# Reshaping a minibinder for a DUF2577 protein

The binder covers a helix of its target, a DUF2577 domain-containing protein from Bacillales, where a hydrophobic stripe runs between charged side chains. It also reaches nearby loops. All structures and outcomes here are computed, not measured.

Target: MKPNLNQGAGALLQVIREEVQRQLTGGRRKREPRQHVLGTIDAAYANDGSRPSVVIDGDPSPIGPFPYLSHYEPSAGDRVLLAKSGNKYVVTGKIV

Starting binder, 83 residues: SPKELLVEQTALLIVLAAEEMGKYDFSLIEQKRLMRRIVRRAFPDVSESQVEAIADIYIDYVKNGSSEDALATARKQLEDLFN

Backbone model:
Amino acid sequence: MKPNLNQGAGALLQVIREEVQRQLTGGRRKREPRQHVLGTIDAAYANDGSRPSVVIDGDPSPIGPFPYLSHYEPSAGDRVLLAKSGNKYVVTGKIV
Amino acid sequence: SPKELLVEQTALLIVLAAEEMGKYDFSLIEQKRLMRRIVRRAFPDVSESQVEAIADIYIDYVKNGSSEDALATARKQLEDLFN
Repeated sequence: MKPNLNQGAGALLQVIREEVQRQLTGGRRKREPRQHVLGTIDAAYANDGSRPSVVIDGDPSPIGPFPYLSHYEPSAGDRVLLAKSGNKYVVTGKIV
Repeated sequence: SPKELLVEQTALLIVLAAEEMGKYDFSLIEQKRLMRRIVRRAFPDVSESQVEAIADIYIDYVKNGSSEDALATARKQLEDLFN
């Protein structure tokens, strides 16, 4: 018997939100949505115009691949600014 | 089928969790811990090994940019998990 398989998106989202709220109150003063983050283009990136993976500051390993703005030409090891919405990122360009 | 429904429900949970947790600055370690708790509550009948596997699939989904391709990969991993 699988009694919980018919849950709708609303029921799942309620569970998610409750657990997130418990974590937010568990010792953090304030959290705001992050719109921009810093990262480094994966050192293993091939410099071939493909979408790069990025090591986001504070994380130990690259994530991606991510799209990038048309004016930017990704290169391994570049320090970049990413626009973030949820877990979706766009590489906006290199910072120096 | 019940297996296909579980795969689709778990895939939906992964997508919704990534969207909600992504609003904040949770580390991947924090996100995996949260995902274990979420899976246990949403699907109380899954085993602890399945909880861990689903949390790992979630982290891979996030690490692969939460794209449509990452979702397709997660769905296949869930199919294998529940077979």

The binder's first two helices and their connecting loop cover target Leu12, Ile16, Val20 and Leu24, with salt bridges to Arg17, Glu18 and Glu19 alongside. Each trial makes replacements in the best binder so far, called the parent.

## Trial 1: K32R, K76R

Neither Lys32, in binder helix 2, nor Lys76, in helix 4, keeps in contact with the target. Predicted affinity is essentially unchanged, and the parent stays. The arginines find no lasting partner either.

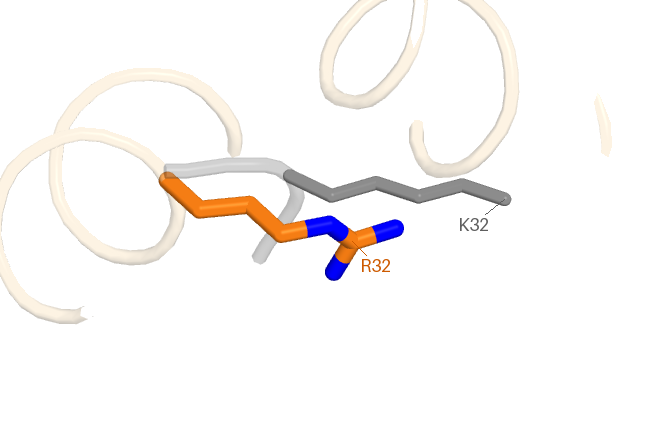
K32R, with the old side chain gray and the new orange; target residues, blue in other close-ups, are too distant to appear. The close-ups each come from a single predicted structure, whose polar contacts are dashed; the text counts only contacts that most of the models share.

## Trial 2: L28I, K32R, K63Q

In helix 2, Leu28 grazes target Asp59 and Lys32 is unpaired. Lys63, in helix 3, touches target Ile63 and Gly64.

Predicted affinity rises sharply, making this the parent. The binder shifts, and Ile28 settles against target Ile63, Gly64 and Phe66. Arg32 forms a salt bridge with target Asp59 and hydrogen bonds with Ser61 and the Pro62 backbone, while Gln63 bonds to the backbone of target Gly64. Since K32R brought no gain in trial 1, it may need the accompanying replacements to reach this loop.

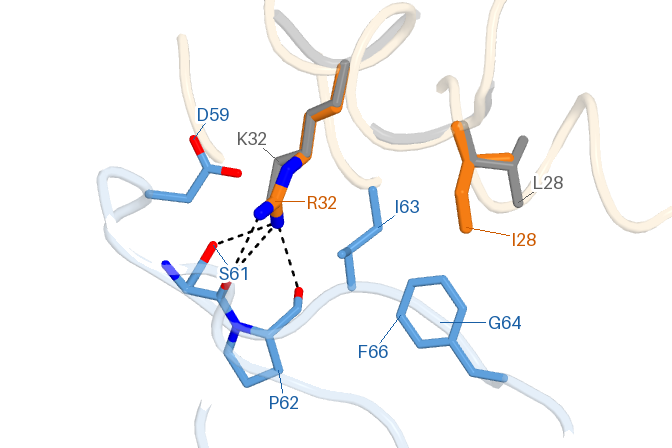
K32R and L28I by target Asp59, Ser61, Ile63 and Phe66, with the old binder overlaid on the new pose.

## Trial 3: F26Y, I28F, D56L

Loop residue Phe26 rests on target Val20, Gln23 and Leu24, and Ile28 on target Ile63 and Phe66. Asp56, in helix 3, brushes target Ser61.

The result is a much poorer predicted binder. Tyr26 bonds to the target backbone but leaves Leu24, Phe28 and Leu56 make only glancing contact, and binder Arg32 loses its salt bridge. A ring may be too bulky at position 28.

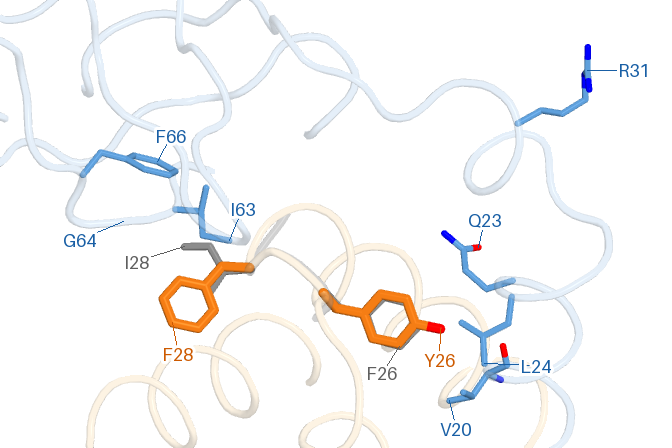
F26Y and I28F near target Val20, Leu24, Ile63 and Phe66.

## Trial 4: E30S, R33D, R37L

Along helix 2, Glu30, Arg33 and Arg37 pair with target Arg31, Asp59 and Glu19, respectively. Predicted affinity falls steeply. Asp33 finds target Arg34, but that apparently cannot repay the loss of the original salt bridges and of binder Arg32's hydrogen bonds.

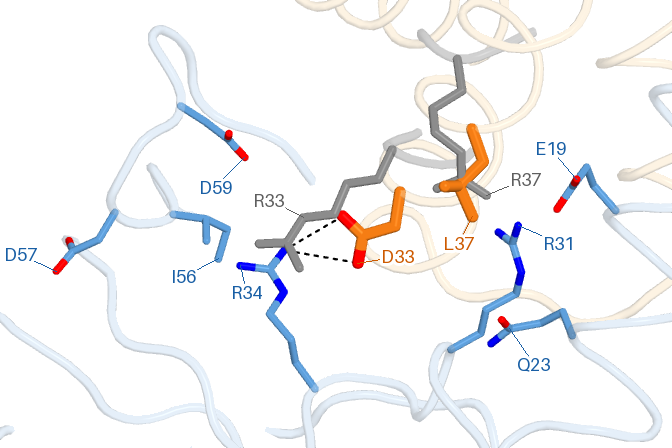
R33D and R37L near target Glu19, Arg34 and Asp59.

## Trial 5: Y24W, L34I, R37F

Loop residue Tyr24 covers target Val20 and Leu24, while Leu34 and Arg37 both meet target Glu19 and Gln23. This variant is a far poorer predicted binder. Trp24 keeps the same partners, but Ile34 leaves target Glu19, and Phe37 lies against it without balancing its charge, a plausible cost.

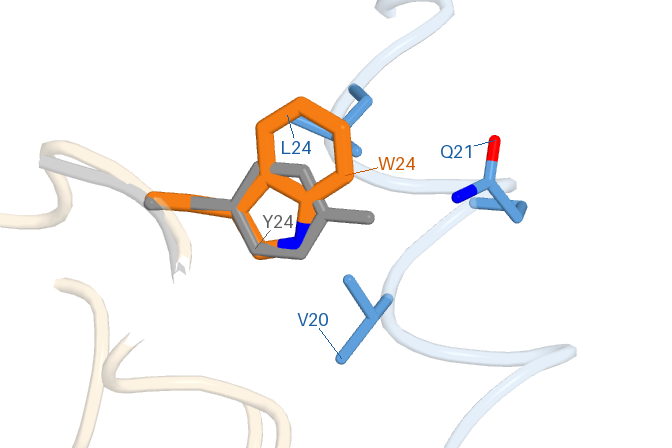
Y24W by target Val20, Gln21 and Leu24, with the old binder overlaid on the new pose.

## Trial 6: R33S, L34F, R41D

Arg33 pairs with target Asp59, and Leu34 touches target Glu19 and Gln23. Arg41, further along helix 2, bridges target Glu18 and Glu19.

A large fall in predicted affinity follows. Ser33 loses contact, Phe34 keeps only target Gln23, and Asp41 sits near target Glu19, probably turning attraction into repulsion.

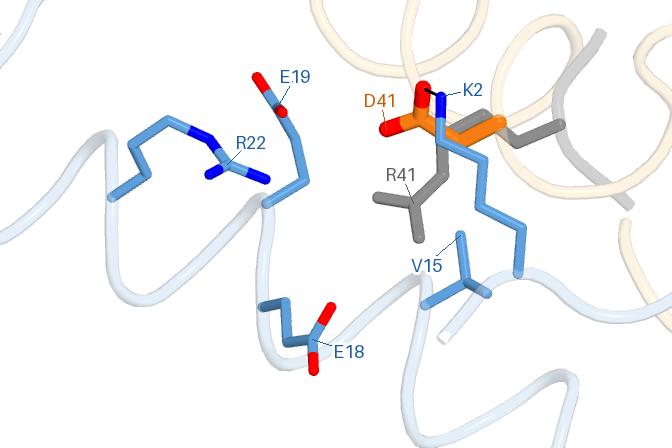
R41D near target Val15, Glu18, Glu19 and Arg22.

## Trial 7: L5R, S66A

Binder Leu5, in helix 1, and Ser66, in a loop, have no stable target partners. Predicted affinity holds about level, so the parent is kept. Arg5 leans on the target's own Leu5, a peripheral contact that seems to add little, and Ala66 stays free.

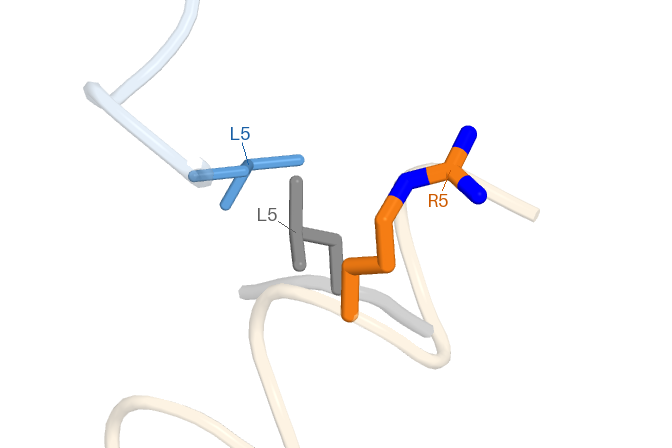
Binder L5R beside target Leu5.

## Trial 8: R37Q, Q63Y

Arg37 engages target Glu19 and Gln23, and Gln63 bonds to the backbone of target Gly64. Predicted affinity falls a long way. Tyr63 reaches target Pro67, Lys88 and Tyr89, but binder Ile28 leaves target Ile63 and Phe66, and neutral Gln37 cannot form a salt bridge. The losses seem to outweigh the gains.

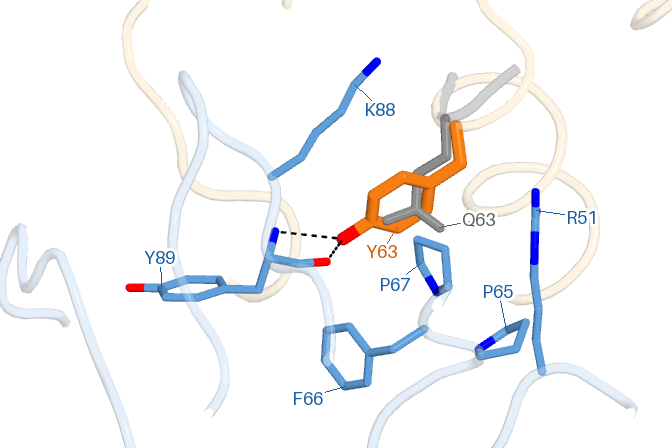
Q63Y by target Pro67, Lys88 and Tyr89, with the old binder overlaid on the new pose.

## Trial 9: Q9M, L16M, A17F

In helix 1, Gln9 skims target Leu12, Leu16 meets target Ala9, and Ala17 meets target Ile16.

Together the replacements give a much poorer predicted binder. The methionines spread over the hydrophobic stripe and Phe17 stays on target Ile16, yet binder Arg32 loses its salt bridge. Extra bulk here may disturb the fit elsewhere.

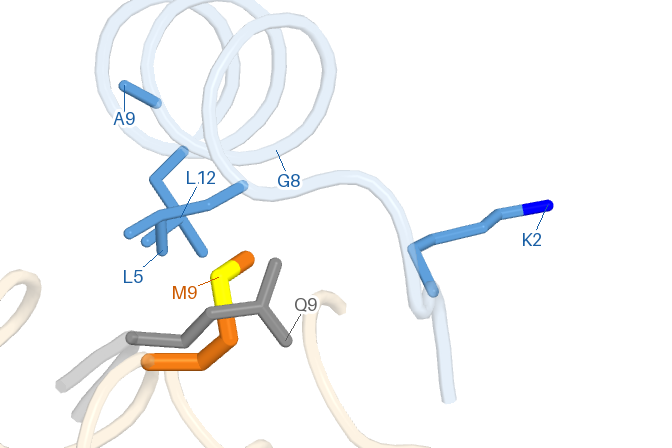
Q9M near target Leu5, Gly8 and Leu12.

## Trial 10: R36P, D56P

Arg36, in helix 2, pairs with target Asp59, and Asp56 lightly touches target Ser61. Predicted affinity falls heavily. Neither proline holds a contact, and binder positions 27 to 29 lose some packing. Proline lacks the amide hydrogen a helix needs, so distortion may compound the missing salt bridge.

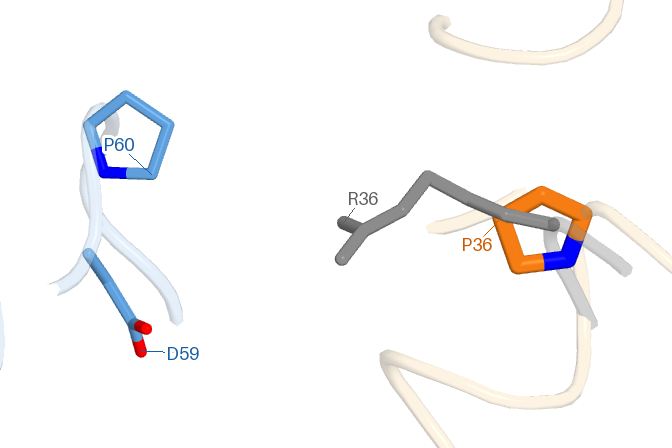
R36P near target Asp59 and Pro60.

## Trial 11: E20F, L34R, R41H

Glu20, in helix 1, pairs with target Arg17. Leu34 lies on target Glu19 and Gln23, and Arg41 bridges target Glu18 and Glu19.

This is a poorer predicted binder. Phe20 rests on target Arg17 and Val20, His41 hydrogen-bonds to target Glu19, and Arg34 hardly engages. These contacts probably compensate only partly for the lost salt bridges.

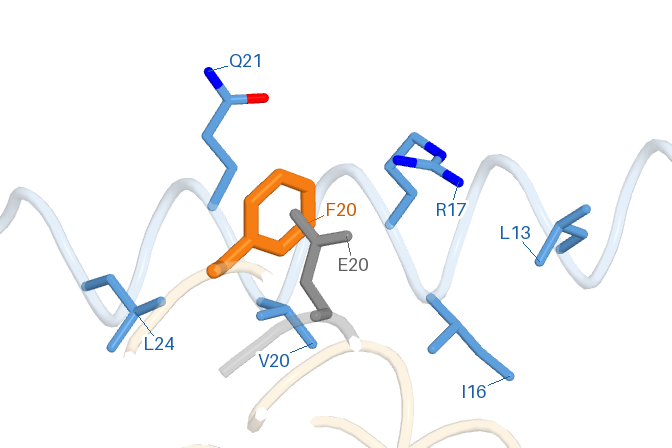
E20F near target Ile16, Arg17 and Val20.

## Trial 12: R32K, Q63R

Arg32 grips the target loop from Asp59 to Ile63, and Gln63 bonds to neighbouring target Gly64. Predicted affinity falls sharply. The binder shifts, and although Arg63 contacts target Pro62 through Gly64, Lys32 comes free. Lysine may hold this loop less securely than arginine's broad guanidinium group, though either replacement could drive the shift.

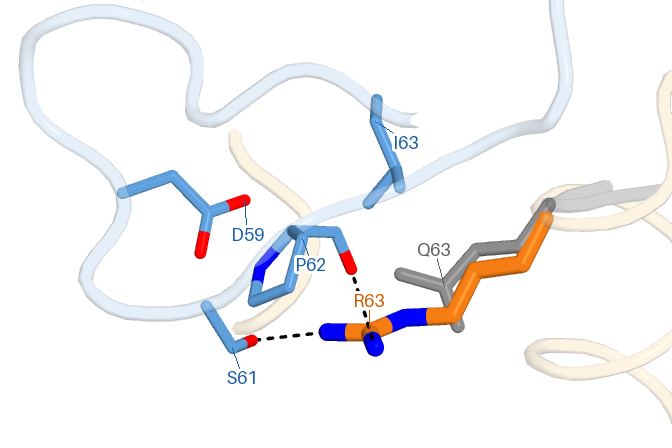
Q63R by target Pro62 and Ile63, with the old binder overlaid on the new pose.

## Trial 13: T10R, D56N

Thr10, in helix 1, has no regular target partner, and Asp56 only just reaches target Ser61.

Predicted affinity rises, and both replacements pass into the new parent. Asn56 hydrogen-bonds to target Ser61, as binder Glu52 now does, while Arg10 stays unpaired. A neutral amide may suit this acidic loop better than a carboxylate, but both replacements make the binder less negative, and neither is tested alone.

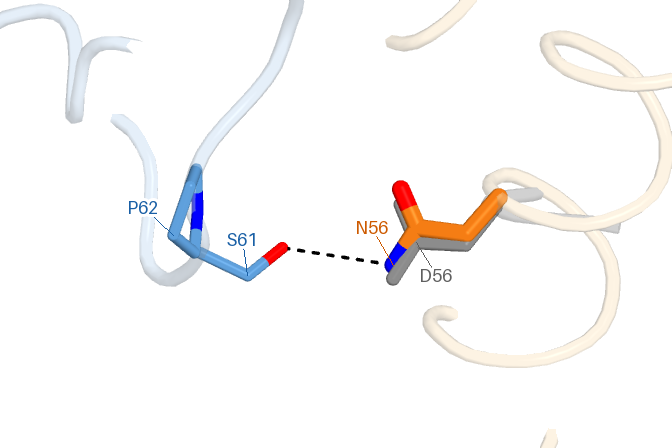
D56N near target Ser61 and Pro62.

## Trial 14: I38L, N56G

Ile38, in helix 2, sits against target Ile16 and Glu19, and Asn56 bonds to target Ser61. The pair yields a poorer predicted binder. Leu38 adds target Val15, but binder positions 52 and 56 lose their bonds to target Ser61. Flexible glycine may also loosen helix 3.

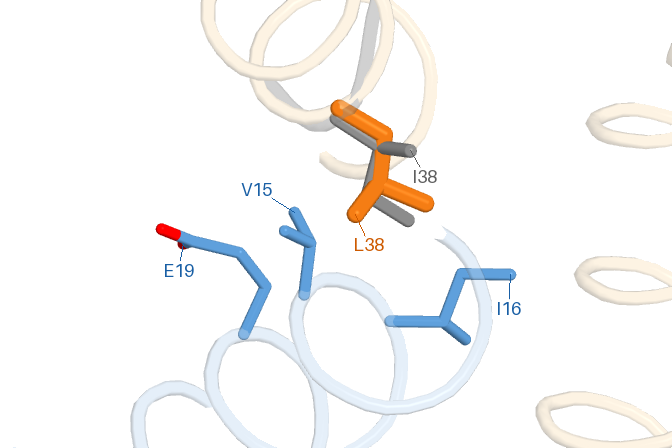
I38L near target Val15, Ile16 and Glu19.

## Trial 15: R36K, R37K, I59F

Arg36 and Arg37 pair with target Asp59 and Glu19, while Ile59, in helix 3, grazes target Ile63.

Predicted affinity falls far below the parent's. Both salt bridges vanish although the charges are conserved. Phe59 lands on target Gly64 through Phe66, perhaps displacing binder Ile28, which loses its packing there.

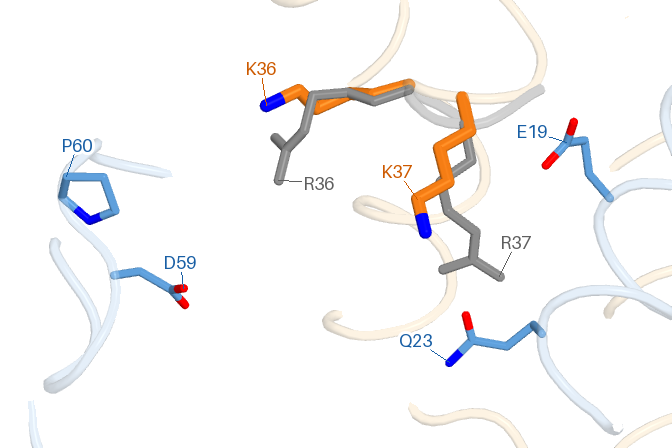
R37K and R36K near target Glu19, Gln23 and Asp59.

## Trial 16: E30D, R32I

In this parent, Glu30 brushes target Gln23, and Arg32 bonds to target Asp59, Ser61 and Pro62. A far poorer predicted binder results. Asp30 remains marginal, and Ile32 retains only target Ile63. Its nonpolar side chain cannot make arginine's bonds, which likely explains much of the fall.

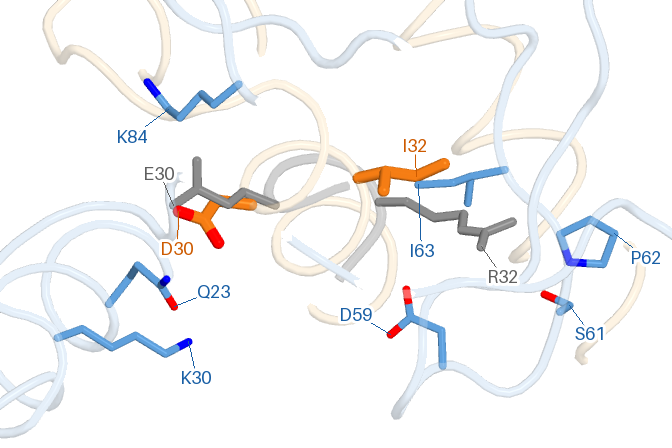
R32I and E30D near target Gln23, Asp59, Ser61 and Ile63.

## Trial 17: I28L, R32K, D45G

Ile28 contacts target Ile63 and Phe66, Arg32 holds the same loop, and Asp45 lies in a binder loop without a target partner.

Predicted affinity falls greatly. Lys32 keeps the hydrogen bonds this time, but not the salt bridge, and Gly45 stays free. Binder Leu28 and Ile29 both lose target Phe66, suggesting that shape matters alongside charge.

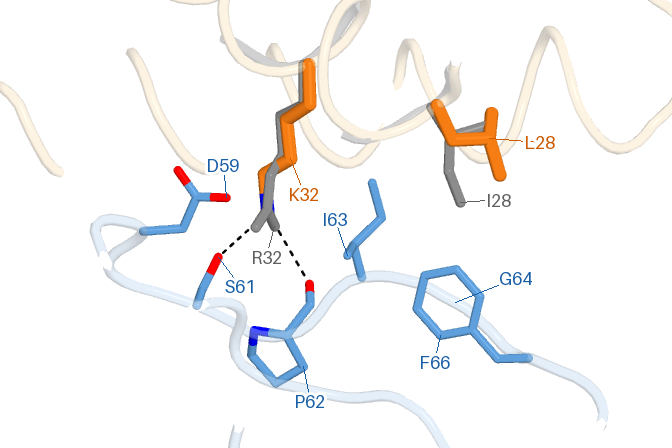
R32K and I28L near target Asp59, Ser61, Ile63 and Phe66.

## The final design

The best design comes from trial 13. It carries T10R, L28I, K32R, D56N and K63Q, and is a far better predicted binder than the start.

Final binder: SPKELLVEQRALLIVLAAEEMGKYDFSIIEQRRLMRRIVRRAFPDVSESQVEAIANIYIDYVQNGSSEDALATARKQLEDLFN

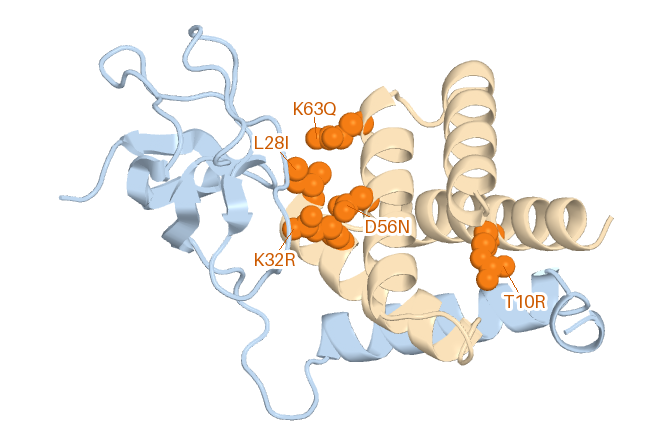
The final complex, target pale blue and binder pale orange, with side chains that differ from the start as orange spheres.

## What this target wants

Along the target helix, the predictions favor a hydrophobic face built from binder Leu12, Leu13, Leu16, Ala17, Tyr24, Phe26, Leu34 and Ile38. Complementary charges border it: Glu20 for target Arg17, and Arg37 and Arg41 for the target's Glu18 and Glu19 patch.

At the target loop, they favor binder arginines at 32, 33 and 36 around target Asp59, and isoleucines at 28 and 29 against target Phe66. The neutral amides of binder Asn56 and Gln63 supply hydrogen bonds to target Ser61 and Gly64.

Because the replacements come in groups, these preferences are inferences. The predictions weigh against exchanging the interface arginines, even for lysine, against proline or glycine within the helices, and against added bulk that gains local contacts while loosening the hold on the target loop.